A Minibinder for Peptide Deformylase

A cysteine that holds the catalytic metal marks this site on peptide deformylase, here from Alphaproteobacteria. A 68-residue helical minibinder is modelled against the surrounding loops and strand. All structures and binding effects below are inferred by computation, and none has been measured.

Target: MSLKKIIKVPDEVLRKISKPVEKIALNEKKLIKDLFDTMYNARGIGLAAIQIGVPKRIVVLDVSKDNEKKNPYCLINPEIKEFSKEKSVYEEGCLSIPDTFIEIERPKFVVIQFIDQNGLKKEIKFEGLLATCAQHEIQHCDGKLIIDFLSKIKKDFLIKKLSKKKIDQRKIIV

Starting binder: GSRRLRRMKRGLYRRLKRYVGDDEDAERIIREAKNERELKRLLKEWARKDHRPYMLLMLAINEVEEEL

Computed backbone of the complex, before any changes:
């Protein structure tokens, strides 16, 4: 098990555009394991490679319930082929933006083409929470964050609040 | 009104028990909340410390609201 540090806002690494994966070699297999281990340890439902500092188009997801068997997905070079007209709303969180949940409307269903961790091409219709999670993580590959759905004023306020909260936590130790 | 609140409480209780397991604080919040707004607010506060429980709560709320 190899836990990686999750990069947090306002680190500019999160704005990098991730590059397509050309080969699934030893490095990519280790990266995928690190992503899953890091996601599960942080009690997340999704994680993109850029969130641990690697600008490759790899995301991992698992929206299984706590009392159910794990149902992991690894999406390499994911591409959304179809968006439903129907929308749903979730208050979305992000492991890179602690203590923050933002109300976001997204397509309820998406069809995604991707390569799985075994190198097999897949095309799957994702629905519900899994669809929201997949869309969220794919946006990380393009340097996009859920705070981008906020107005500029709200975004700036949130960034200041998150920076101030880190300072207060250090002072509590003293 | 109160009929809708009781249906929402029943739906959320069943789902949260299945999705996240038993939790005394969540059960107390569901039992004691006086309206839908308070119910959702207190459950969100209860869940905020961890990303996965919060997202599972959001799933449960969305599912219950679609049924009502």

Every swap is made in the binder. Each variant is built on and compared with the template, the best design so far.

Q: Is the predicted effect of L56R on affinity positive, negative, or null?

A: Negative. L56, in binder helix 4, rests against target K65, whereas the arginine variant has no reliable pose. Placing a positive charge beside that lysine may be the cost. L56 stays.

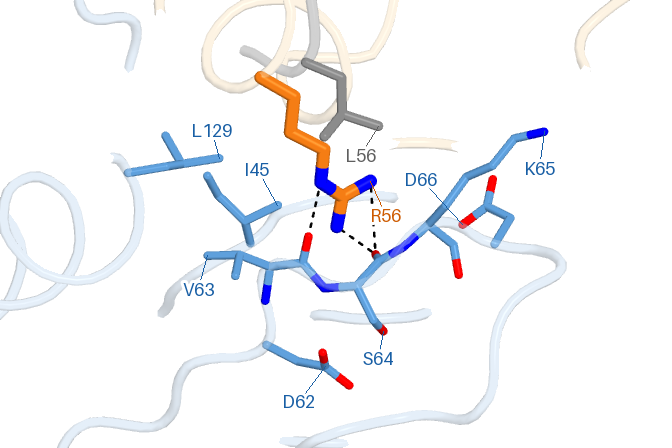
L56R near target K65 and L129, with the old side chain gray, the new one orange and target residues blue. In every panel, a dashed line is a polar contact in that particular model; the discussion ignores those that don't recur across predictions.

Q: Would N62H be preferred over the template for engaging the target?

A: No, the template is predicted to bind better. N62, farther along helix 4, hydrogen-bonds to the backbone of target V89. With histidine the model cannot place the binder with confidence, perhaps because the rigid ring fits poorly against the strand.

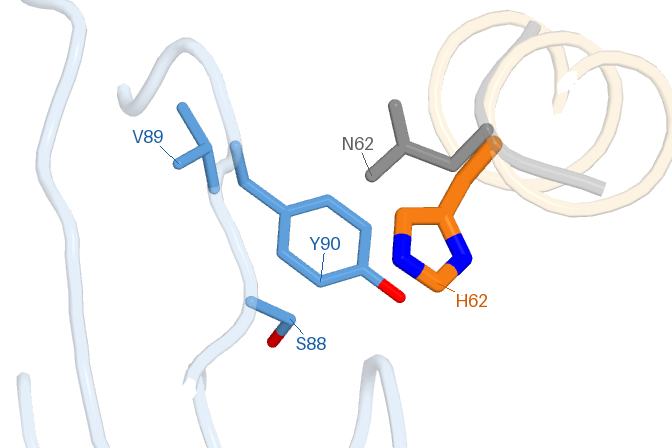
N62H beside target V89 and Y90.

Q: What's the verdict on Y19E?

A: Unfavourable, with weaker predicted binding. Y19, in helix 1, lies against target K65 and shares a backbone hydrogen bond with target D66. Glutamate could in principle pair with the lysine, but no dependable pose emerges. The ring's broad packing surface probably serves better.

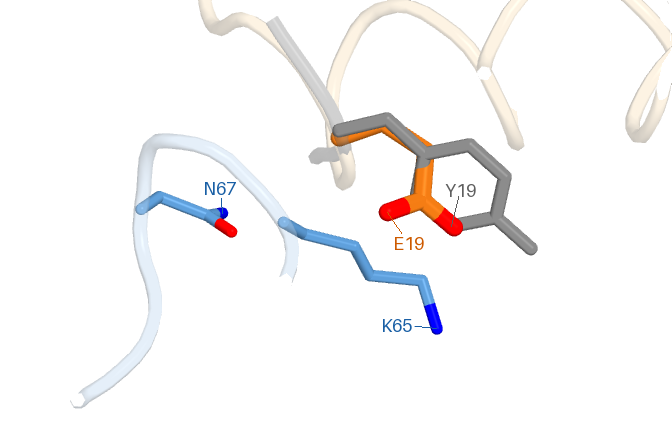
Y19E near target K65 and N67.

Q: Does Y54H raise computed affinity, lower it, or leave it alone?

A: It lowers it. Y54, in helix 4, hydrogen-bonds to target E91 and packs against both E91 and target F101. The variant's pose is uncertain, but a smaller ring may serve those two partners less well.

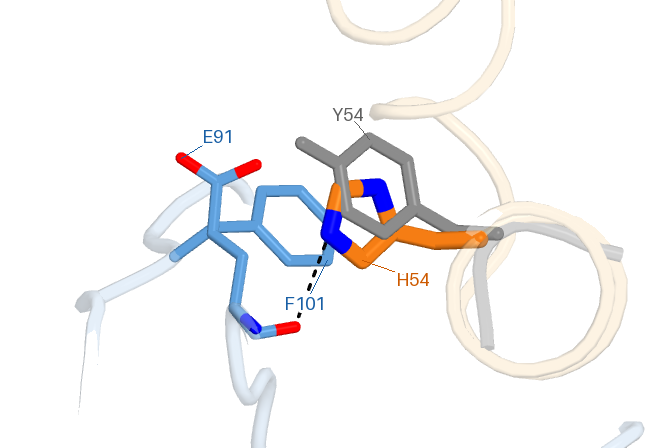
Y54H with target E91 and F101.

Q: Would H51Q be preferred over the template?

A: Yes, it is predicted to bind better and becomes the template. H51, at the start of helix 4, contacts target I45, G93 and L95 and hydrogen-bonds to the G93 backbone. Glutamine keeps that bond, adds another to the I45 backbone, and packs against target G44, G93 and L95. Its flexible amide can both donate and accept hydrogen bonds, which seems to suit these two loops.

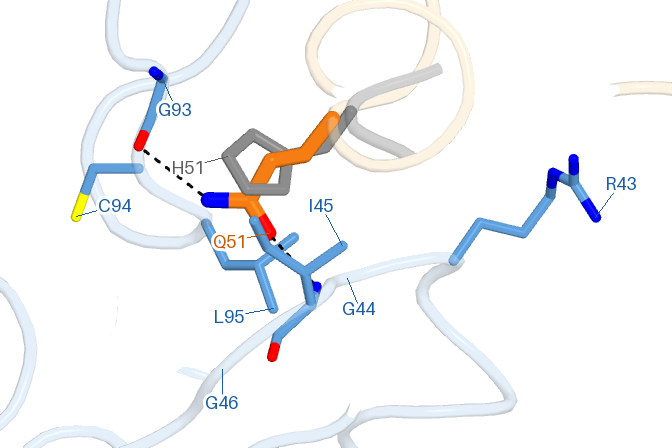
H51Q among target G44, I45, G93 and L95.

Q: How does R52M fare?

A: Badly, with much weaker predicted binding. R52, in helix 4, hydrogen-bonds to the backbones of target G44, D62 and S64, pairs its own backbone with target R43, and packs along R43 to I45. The variant has no trustworthy pose. Methionine is long but lacks arginine's hydrogen-bond donors, the likely reason.

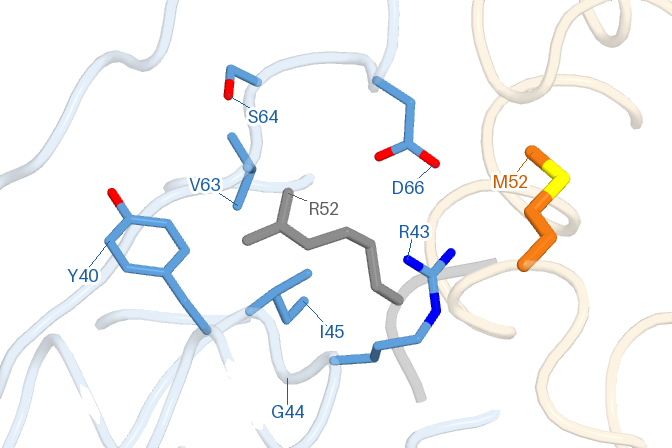
R52M laid onto the earlier design's pose, near target R43, G44, I45 and S64.

Q: Is the modelled effect of M58Q positive, negative, or null?

A: Positive, and Q58 is carried forward. Both side chains pack from helix 4 against target Y90 and E91, but glutamine also hydrogen-bonds to the E91 backbone, plausibly explaining the gain. Elsewhere, binder R18 gains a backbone-to-backbone bond with target N67, while Q51 loses its packing on target G93 and L95, and N62 its bond to target V89.

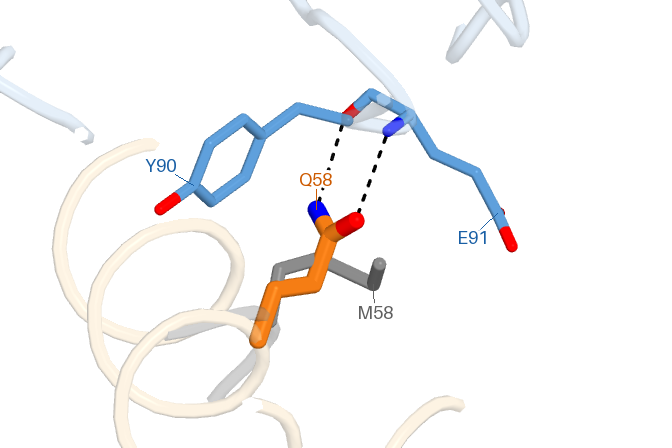
M58Q against target Y90 and E91.

Q: Would Y54H+Q58M engage the target better than the template?

A: No, the template is predicted to bind far better. H54 keeps the bond to target E91 and the contact with target F101, but M58 gives up the E91 backbone bond. Binder K44 also loses its salt bridge to E91, and R18 its backbone-to-backbone bond with target N67. New contacts from binder N62 and E66 apparently do not compensate. Each swap matches a residue that fared worse earlier, so both may contribute.

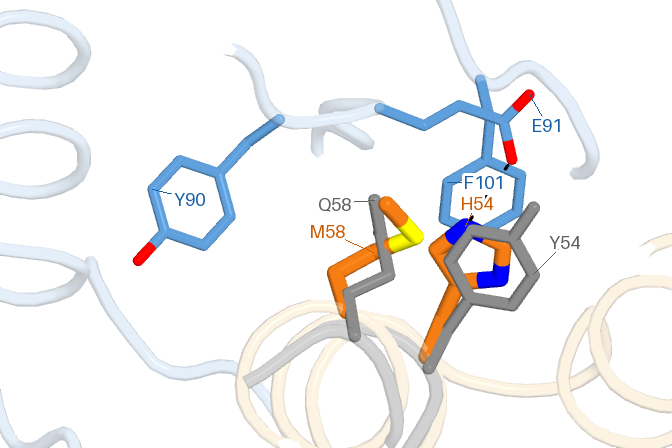
Y54H+Q58M with target Y90, E91 and F101.

Q: What's the verdict on Y54F?

A: Unfavourable, as modelled binding weakens. Phenylalanine packs against target E91 and F101 but has no hydroxyl to bond with E91. Given the histidine results, this position seems to need both tyrosine's larger ring and its polar tip.

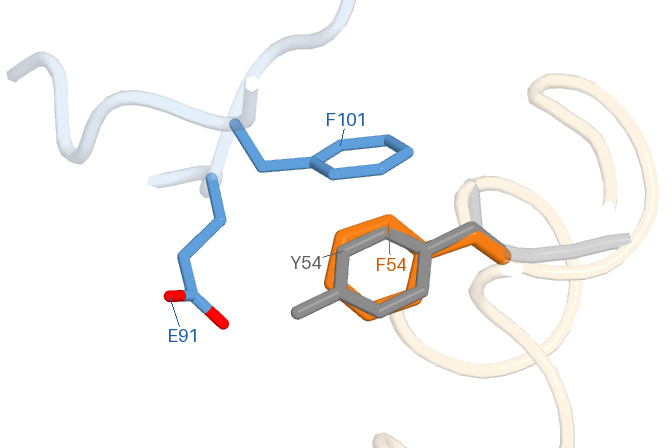
Y54F beside target E91 and F101.

Q: Does D50N+R52Y help, hurt, or do nothing to predicted affinity?

A: It hurts greatly. D50, in the loop before helix 4, forms a salt bridge with target R43, which neutral asparagine cannot do. Tyrosine is unlikely to reproduce R52's bonds to the target backbone. No convincing pose remains, and the loss cannot be divided between the swaps.

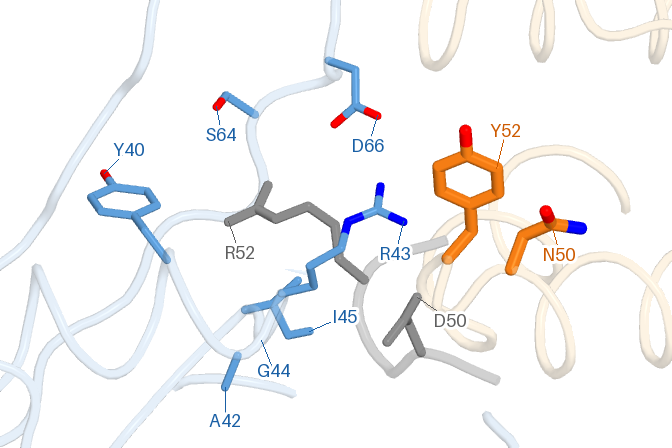
D50N+R52Y laid onto the earlier design's pose, near target R43, G44 and S64.

Q: Would K44V+L56I be preferred over the template?

A: No, the template is expected to bind much better. Valine removes the charge that pairs K44, in helix 3, with target E91. Isoleucine branches closer to the backbone than leucine and may sit less well against target K65. The binder's placement becomes unreliable, and either swap could be responsible.

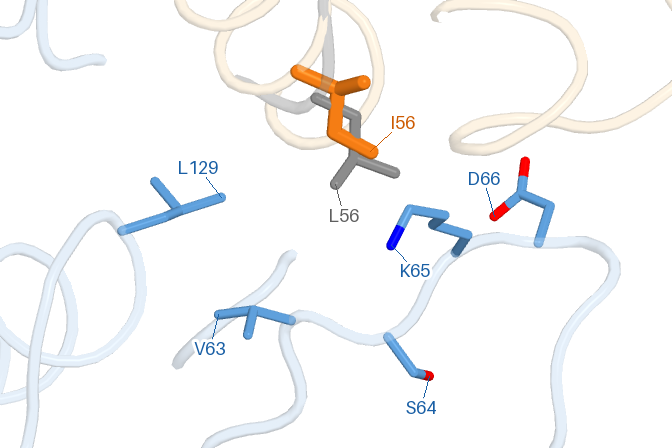
L56I near target S64, K65 and L129.

Q: What's the verdict on P53A+N62I?

A: Favourable. Predicted binding improves, and both swaps enter the template. In helix 4, P53 packs against target R43, which alanine only grazes. N62 by now hardly reaches target V89 and Y90, whereas isoleucine settles against Y90. Binder Q51 regains target L95 but loses G44, R18 loses its backbone-to-backbone bond with target N67, and R52 sits near the like charge of target R43. The new hydrophobic contact may help, as may alanine's taste for helices, but neither swap is tested alone.

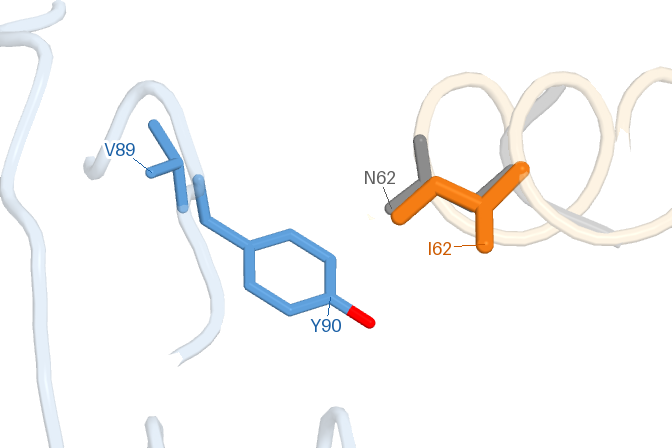
N62I beside target V89 and Y90.

Q: Is the computed effect of Q58M on this template positive, negative, or null?

A: Strongly negative. Q58 packs against target Y90 and E91 and bonds to the E91 backbone, while restoring methionine leaves the pose unresolved. This single swap supports the inference that the amide's hydrogen bond matters.

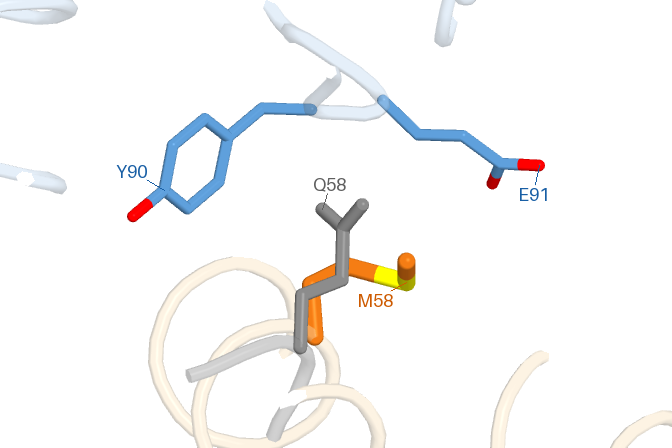
Q58M at target Y90 and E91.

Q: Would Y19L+I62V engage the target better than the template?

A: No, predicted binding is far weaker. Leucine still touches target K65, but the backbone bond to target D66 disappears. Valine, one carbon shorter than isoleucine, loses target Y90 and finds no lasting partner. Both smaller side chains may share the blame.

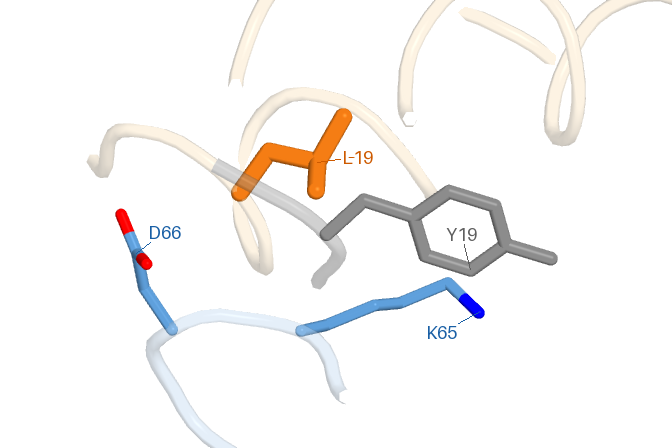
Y19L near target K65 and D66.

Q: What's the verdict on R52F?

A: Very unfavourable, with a large predicted loss of binding. Phenylalanine removes the charge near target R43 but cannot bond to the backbones of target G44, D62 and S64, and no credible pose is found. As with methionine and tyrosine, arginine's donors are probably missed.

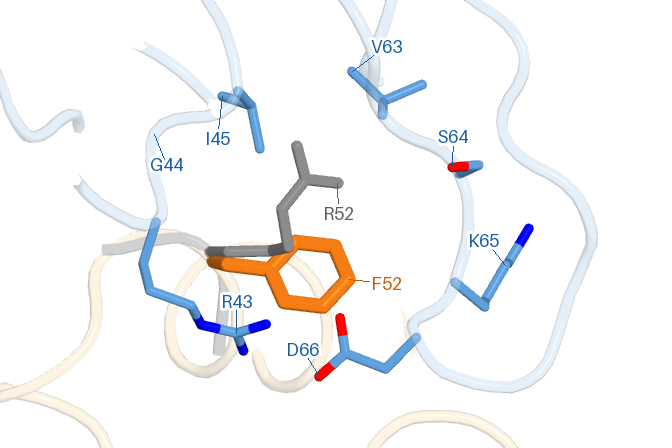
R52F laid onto the earlier design's pose, near target R43, G44, I45 and S64.

The best design overall carries H51Q+P53A+M58Q+N62I. It has a confidently modelled interface and is predicted to bind far better than the starting binder.

Final binder: GSRRLRRMKRGLYRRLKRYVGDDEDAERIIREAKNERELKRLLKEWARKDQRAYMLLQLAIIEVEEEL

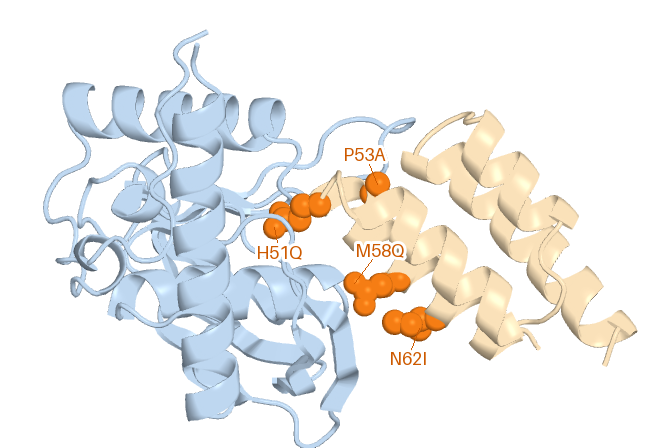
The whole final complex, with the target pale blue, the binder pale orange and side chains that differ from the start as orange spheres.

On this target, the predictions favor side chains that hydrogen-bond to exposed backbone, mostly from binder helix 4. That means glutamine at 51 for target I45 and G93, arginine at 52 for target G44, D62 and S64, and glutamine at 58 for target E91. Tyrosine is preferred at 54, linking target E91 and F101.

Around this polar core, they favor Y19 and L56 against target K65. Isoleucine at 62 against target Y90 and alanine at 53 are supported as a pair. The salt bridges from binder K44 to target E91 and from D50 to target R43 look worth keeping, though neither is tested alone. Binder R48, M55 and L59 also contact the target but are never varied.

The predictions argue against hydrophobic or aromatic replacements for R52, methionine at 58, histidine or phenylalanine at 54, arginine at 56, histidine at 62, and trading away the ring at 19.